# Reading a nanobody interface, mutation by mutation

A histidine in a loop just ahead of a helix is the most distinctive residue of this site on the small FeS subunit of bacterial nicotinate dehydrogenase. The binder facing it is a 124-residue nanobody. All structures and binding effects here are computed estimates that only experiments could confirm.

Target: MGQVVRLAVNGEYHELSVLCDETLLETLRDRLGLTSVRETCGIGICGACTVLVDGRPVSSCLLLTSLADDAQVTTLEGLVGPNGALHPVQEAFLAQQAFQCSYCTPGMILSVVALLTENPTPTPEEAAAYLAGNLCRCGSYLRILAAVEDAARRLQQTGKPSR

Starting nanobody: QVQLQQSGGGLVQAGGSLRLSCAASGRTDYIHGMGWFRQAPGKEREFVGGINLRNDRTTYADSVRGRFTISRDDAKATVYLQMNSLKPEDTAVYYCATTFIPVPLTREREASIWGQGTQVTVSS

Co-folded model of the target and the binder:
Amino acid sequence: MGQVVRLAVNGEYHELSVLCDETLLETLRDRLGLTSVRETCGIGICGACTVLVDGRPVSSCLLLTSLADDAQVTTLEGLVGPNGALHPVQEAFLAQQAFQCSYCTPGMILSVVALLTENPTPTPEEAAAYLAGNLCRCGSYLRILAAVEDAARRLQQTGKPSR
Amino acid sequence: QVQLQQSGGGLVQAGGSLRLSCAASGRTDYIHGMGWFRQAPGKEREFVGGINLRNDRTTYADSVRGRFTISRDDAKATVYLQMNSLKPEDTAVYYCATTFIPVPLTREREASIWGQGTQVTVSS
């Protein structure tokens, strides 16, 4: 017996009947075929399963789909523009060769998207702290931090209006 | 880089209408959604309405539903906010914003680029 949930995933609406123990990771990978969402640790320490939920980085392996009713979910597949254009964060990762550990890269890119939306010009220290939940086993953190700086330049975001 | 230029706004009597515009320039191929927020003096900024530019799905705050309408002109990379049946409590600075993720842009933390703001004043 399933519970009906309504999700927007990468801008497309889905109505799904899910069991109470189904994780968002399982829904995204197994039901929707979104294989960029990776499972490694299964306990929320590595960040490979990171997706954006309402603009925030969330470990999809720890979130039950039944608790994500009405959520807006973004995976790596959804960052690509209408004509196939790569997101500026993806461009920066390519330019800085920050993808040596390809398994961590989808979650890392999404976390950087969220970081730069909150903090358009983060210091390396601020970026490292924000990304602490995304483990990179290949030791590419210096290149990842360079990619954050590069992405910030590419985005040239005008910040949120002050109060 | 994306830049947003807002226009429209001004002074109107209660019951009247205004149309705000938000024109995007630069690398508009990254834009997935656009939205409107407003901030009255001394109050927190609040969501007004948003549109997912990939499928034209719109979402509105309850306080404006049925009175405000979002539309777009694809040829000009411009989104409009038509505000009808205006009330004094609609007085605020209105901001448009864009997002580079595929959402209709209902939350500030989803916004990447912000317009400069335009004043709307509704007199009784």

Numbering is sequential along each chain, with no antibody scheme. Mutations are always in the nanobody, and the residues it contacts are the target's. Each mutant builds on the running best, initially the starting design.

## D29->N and H32->Y

Problem: In CDR1, D29 and H32 only graze the target around G81. Does mutating them to asparagine and tyrosine compromise binding?

Solution: Yes, predicted binding suffers. Y32 hydrogen-bonds to the target's L79 backbone and packs against L79, V80, G81 and H87, while N29 stays peripheral. The nanobody's R54 loses target P82, but the contacts don't clearly explain the decline.

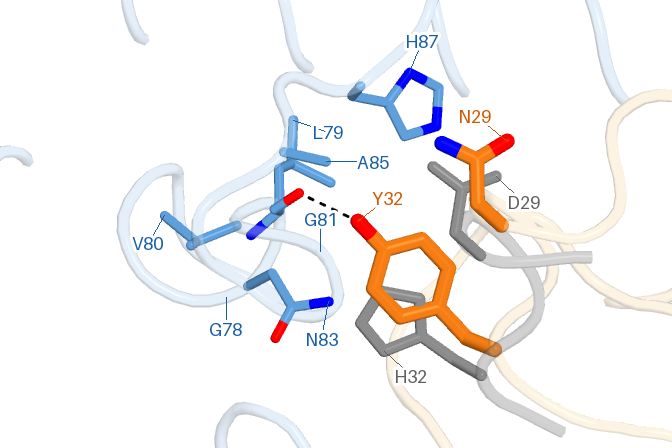
H32->Y and D29->N near target L79, G81, A85 and H87, with old side chains gray, new ones orange and target residues blue. Here and below, any dashes link polar atoms that lie close in one sampled model; the description keeps to bonds found in a majority of the models.

## N52->Y and R54->H

Problem: In CDR2, N52 brushes target G11 and R54 rests on P82. How does the mutant stack up against the running best?

Solution: Roughly level in predicted binding, so it is not kept. Y52 packs on G11 and H54 retains P82. The gain may be offset nearby, where the nanobody's N55 loses its hydrogen bond to G11.

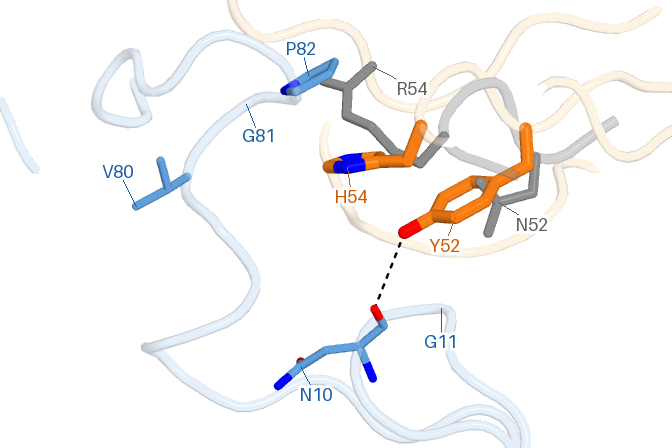
R54->H and N52->Y near target G11 and P82.

## R107->H and R109->I

Problem: In CDR3, R107 forms a salt bridge with target D54. R109 hydrogen-bonds to that residue's backbone and lies against R56. Could replacing both weaken the interaction?

Solution: Yes, it is predicted to weaken greatly. No reliable bound arrangement emerges, so there are no new contacts to interpret. Losing both links to D54 is a plausible cause.

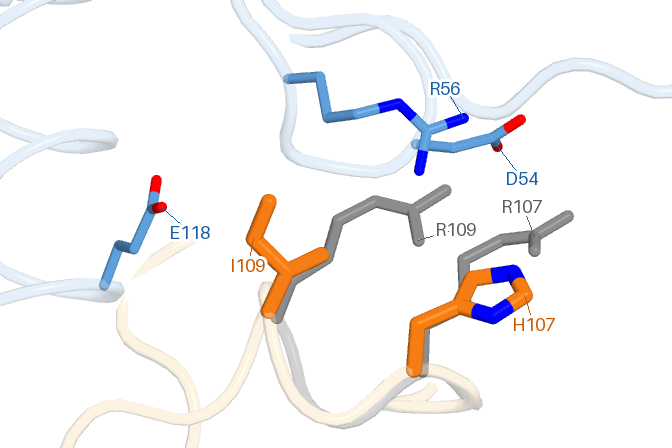
R109->I and R107->H near target D54, R56 and E118.

## F100->T

Problem: CDR3's F100 packs against target H87 and L155. Is the threonine mutant a stronger binder than the running best, or a weaker one?

Solution: A much stronger one, by prediction, and it becomes the running best. T100 both packs on H87 and hydrogen-bonds to it. The nanobody's Y30 takes over L155, while its R27 and R54 gain hydrogen bonds to the target backbone. A small hydroxyl-bearing side chain probably suits the polar histidine and lets neighboring loops settle closer.

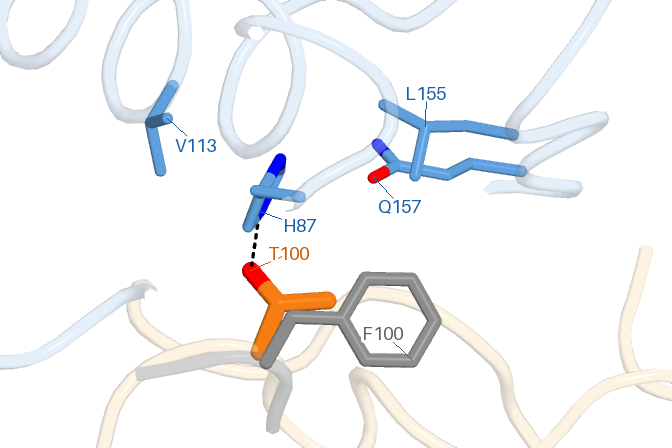
F100->T near target H87 and L155.

## R107->K, R109->Q and E110->Q

Problem: R107 and R109 hold target D54, R109 also lies against R56, and E110 packs and hydrogen-bonds at G55. Would this CDR3 mutant be preferred for engaging the target?

Solution: No, the running best is predicted to bind better. K107 keeps the salt bridge and Q110 hydrogen-bonds to the D54 backbone, but Q109 hardly reaches the target. That loosened contact may be the cost.

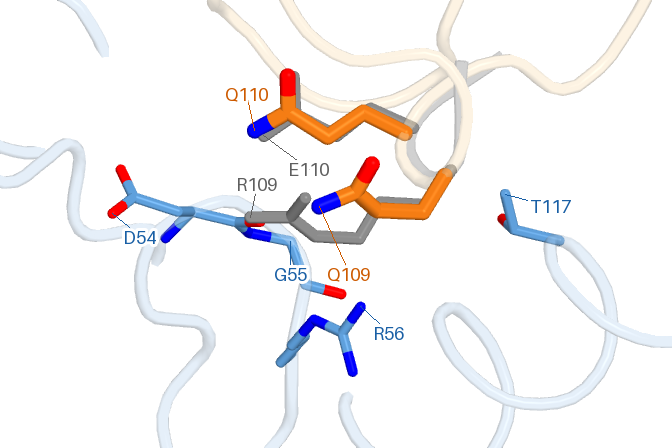
E110->Q and R109->Q near target D54, G55 and R56.

## P102->H

Problem: CDR3's P102 nestles against target N10 and G78, with a backbone-to-backbone hydrogen bond to G11. Does histidine compromise binding?

Solution: Yes, severely, in the model. H102 keeps those contacts and adds a hydrogen bond to the G78 backbone, but the nanobody's R54 loses its own bond there and its E110 leaves G55. Proline's compact, rigid ring may be what holds the loop in shape.

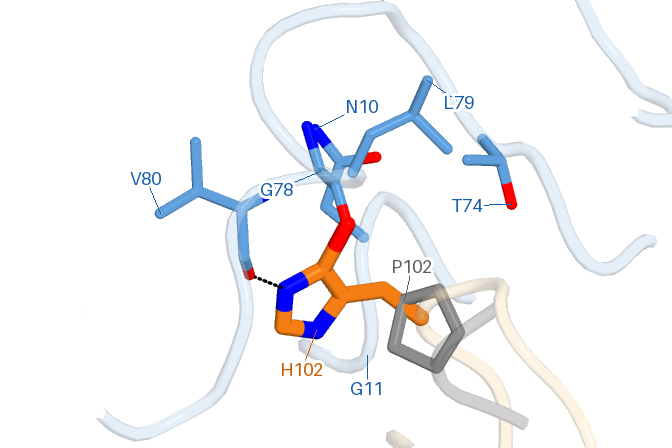
P102->H near target N10, G11 and G78.

## N52->L and R109->Y

Problem: N52 skims target G11. R109 hydrogen-bonds to the D54 backbone and packs on R56, a like charge. Where does this mutant stand against the running best?

Solution: Ahead in predicted binding, so both mutations carry forward. The nanobody's L52 packs on G11, and Y109 preserves the D54 and R56 contacts. Tyrosine plausibly offers arginine's reach without the repulsion, though either mutation could be responsible.

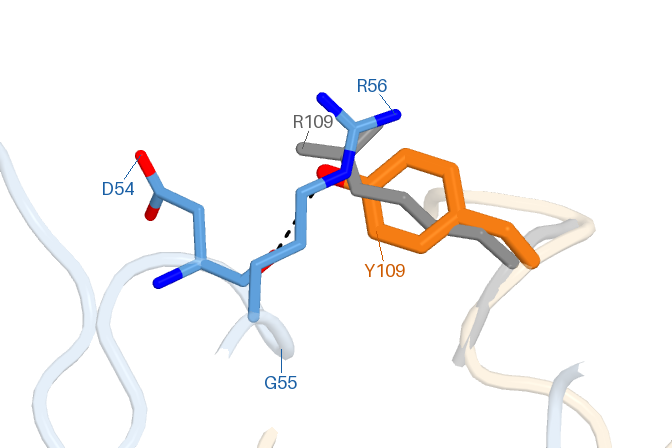
R109->Y near target D54, G55 and R56.

## D29->G, E108->G and Y109->L

Problem: D29 rests on target A85, CDR3's E108 forms a salt bridge with K160, and Y109 spans D54 and R56. Could these mutations weaken the interaction?

Solution: Yes, the expected loss is large. G108 has no lasting contact, and G29 and L109 merely brush the surface. All three anchors are stripped away together, so their individual costs are unknown.

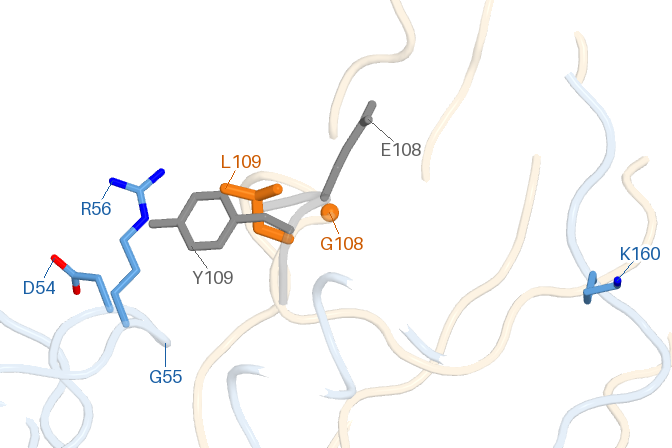
Y109->L and E108->G near target D54, R56 and K160.

## R54->Y, P104->A and Y109->D

Problem: The nanobody's R54 hydrogen-bonds to the target backbone at N10 and G78, CDR3's P104 grazes Q72, and Y109 spans D54 and R56. Is this mutant stronger or weaker?

Solution: Much weaker, as computed. Y54 hydrogen-bonds to E12, the A104 backbone bonds to Q72, and D109 forms a salt bridge with R56. These apparently cannot replace the lost backbone bonds, and D109 adds negative charge near the target's acidic D54.

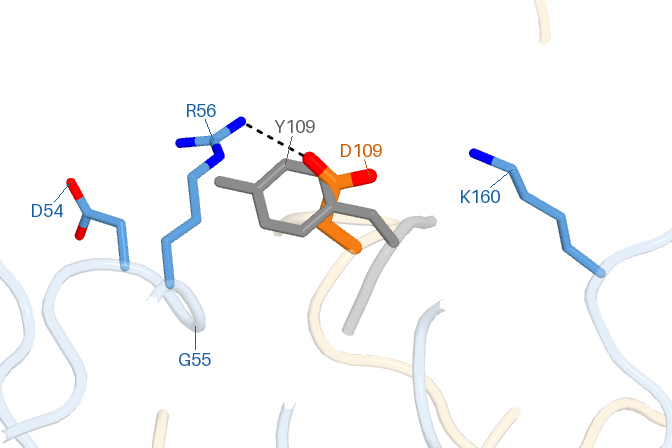
Y109->D near target D54 and R56.

## P102->H and V103->I

Problem: P102 packs on target N10, T74 and G78, and its neighbor V103 on Q72. Would this mutant be preferred over the running best?

Solution: No, the running best is predicted to bind far better. I103 keeps Q72, but H102 loses T74, and the nanobody's H32, R54 and N55 lose hydrogen bonds to the target backbone. Histidine is the likelier cause, given its effect alone.

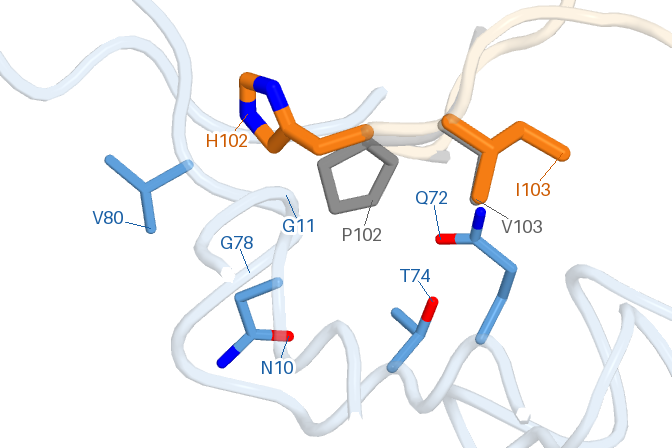
P102->H and V103->I near target N10, Q72, T74 and G78.

## T100->R, Y109->R and E110->F

Problem: T100 hydrogen-bonds to target H87, Y109 spans D54 and R56, and E110 sits on G55. Do these mutations compromise binding?

Solution: Yes, predicted binding drops sharply. R100 reaches L155 and bonds to H87 through its backbone, while F110 packs on D54 and the nanobody's R107 loses its salt bridge. Renewed bulk at 100 and repulsion between R109 and target R56 may both contribute.

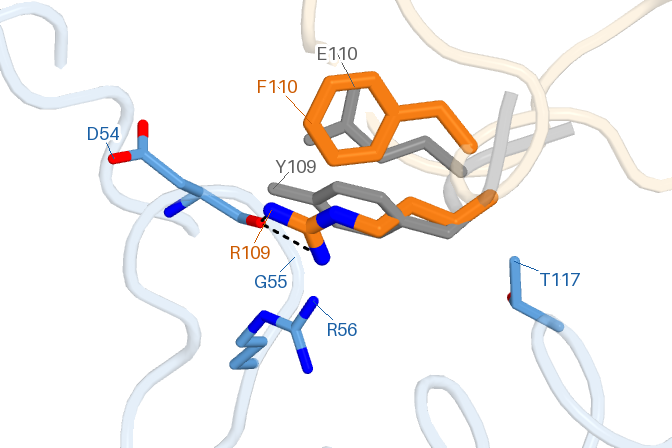
Y109->R and E110->F near target D54, G55 and R56.

## P102->D

Problem: P102 fits among target N10, T74 and G78 and bonds to the G11 backbone. How does aspartate stack up?

Solution: Far behind in predicted binding. D102 keeps the G11 bond but loses T74. CDR2 rearranges, with R54 leaving target G78 for G11 and E12, and L52 and N55 releasing G11. As with histidine, a polar, less constrained replacement seems to unsettle its neighbors.

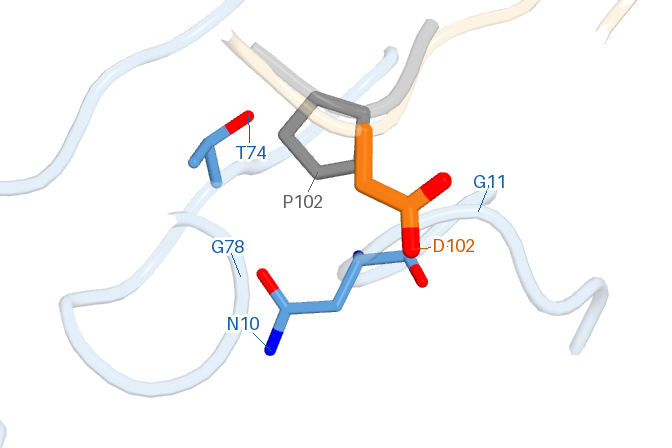
P102->D near target N10, G11, T74 and G78.

## R54->S and P102->T

Problem: The nanobody's R54 and P102 both meet target N10 and G78, and P102 also contacts G11 and T74. Could serine and threonine weaken the interaction?

Solution: Yes, they are predicted to. S54 makes no stable contact, and T102 hydrogen-bonds to T74 but loses the G11 backbone bond. Serine probably lacks the reach, and threonine the rigidity, of the originals.

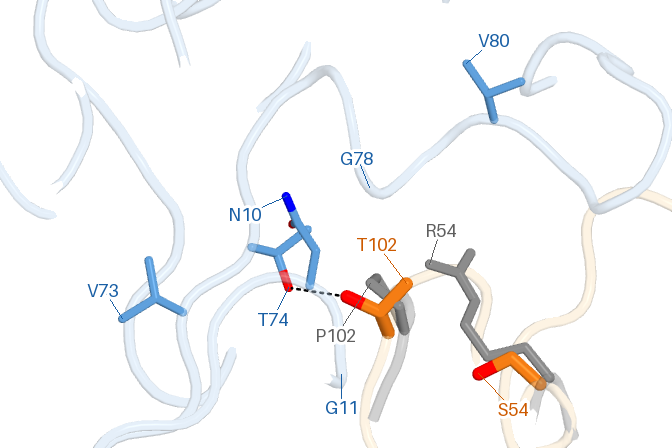
P102->T and R54->S near target N10, G11, T74 and G78.

## E110->H

Problem: E110 packs on target G55 and hydrogen-bonds to its backbone. Does histidine make a stronger binder or a weaker one?

Solution: A weaker one, by prediction. H110 hydrogen-bonds to the backbones of D54 and G55 and packs on D54, while the nanobody's R107 loses its salt bridge there. A ring may fit this spot poorly, though the contacts don't settle it.

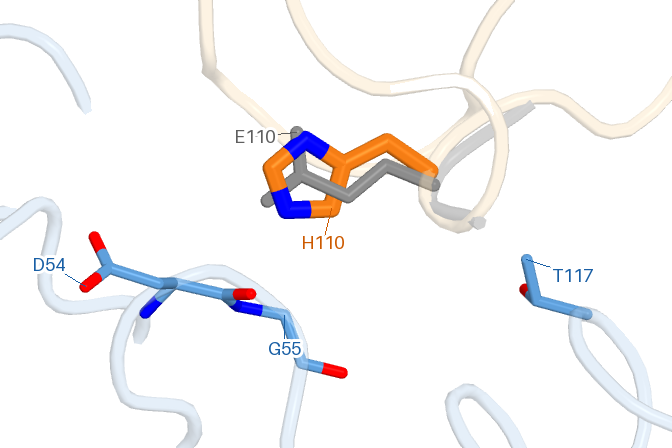
E110->H near target D54 and G55.

## V103->I, P104->I and E110->Q

Problem: V103 packs on target Q72, P104 only skims it, and E110 sits on G55. Would this mutant be preferred?

Solution: Yes, it is predicted to bind better and becomes the running best. I103 keeps Q72, the I104 backbone hydrogen-bonds to it, and Q110 bonds to the D54 backbone. Replacing proline frees a backbone NH, and glutamine removes a negative charge near D54. Either may help, but neither is isolated. The gain comes despite the loss of R107's salt bridge.

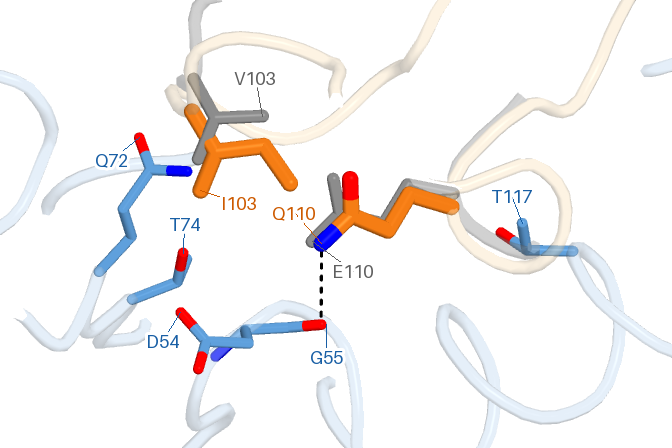
E110->Q and V103->I near target D54, G55 and Q72.

## L52->H, I101->V and Y109->K

Problem: The nanobody's L52 rests on target G11, CDR3's I101 on the target's own L52 and T74, and Y109 on R56 and E118, with its bond to D54 intact. Do these mutations compromise binding?

Solution: Yes, heavily, in the prediction. H52 retains G11, but V101 barely reaches the target, K109 has no steady partner, and the nanobody shifts position. Lost hydrophobic and aromatic packing is a likely reason.

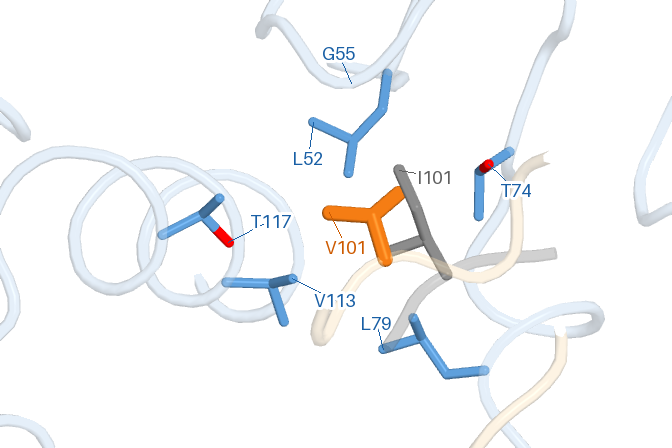
I101->V near target L52, T74 and V113.

## R27->M, Y30->L and R57->G

Problem: In CDR1, R27 forms a salt bridge with target E91 and bonds to the L86 backbone, while Y30 covers P88 and L155. CDR2's R57 brushes Y13. How does this mutant compare?

Solution: It falls behind in predicted binding. M27 and G57 make no lasting contact, and L30 keeps only P88. CDR1 probably needs the charge and reach it has given up.

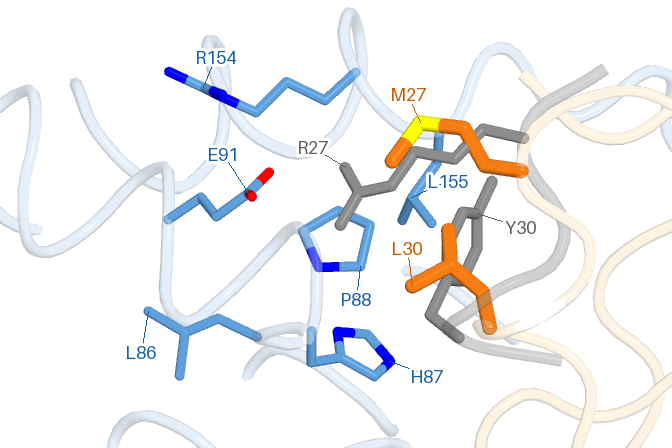
Y30->L and R27->M near target L86, P88, E91 and L155.

## I113->L

Problem: CDR3's I113 packs on target Q157. Could leucine weaken the interaction?

Solution: Unlikely; predicted binding stays similar, and the running best stands. L113 only grazes Q157 and T158, suggesting that this packing contributes little.

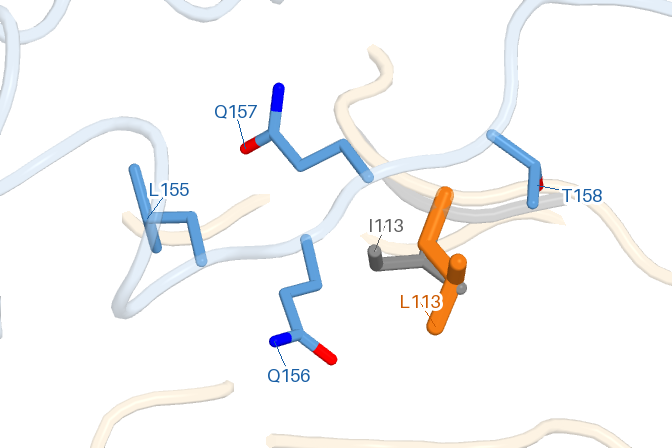
I113->L near target Q157 and T158.

## What this target wants

The overall best carries N52->L, F100->T, V103->I, P104->I, R109->Y and E110->Q. Its modelled interface is confident, and it is predicted to bind far better than the start.

Final nanobody: QVQLQQSGGGLVQAGGSLRLSCAASGRTDYIHGMGWFRQAPGKEREFVGGILLRNDRTTYADSVRGRFTISRDDAKATVYLQMNSLKPEDTAVYYCATTTIPIILTREYQASIWGQGTQVTVSS

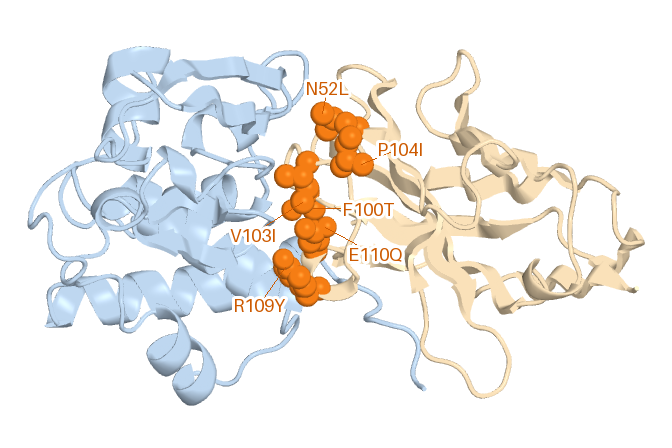
The final complex, with the target pale blue, the nanobody pale orange and side chains that differ from the start as orange spheres.

The predictions favor an interface carried mainly by CDR3. The clearest preferences, from single mutations, are a small polar threonine at 100 facing target H87 and proline at 102 against target N10, G11 and G78.

Combined mutations give softer evidence. They favor isoleucines at 101, 103 and 104 along target L52, T74 and Q72, an acid at 108 for target K160, tyrosine at 109 against target R56, and neutral glutamine at 110 beside target D54. In the other loops, they favor arginine at 27 for target E91, tyrosine at 30 over target P88 and L155, leucine at 52 on target G11, and arginine at 54 to reach the target backbone.

The models argue against bulk at 100, polar replacements at 102, aliphatic or charged residues at 109, and rings at 110. They also suggest judging each new hydrogen bond or salt bridge by what it displaces nearby.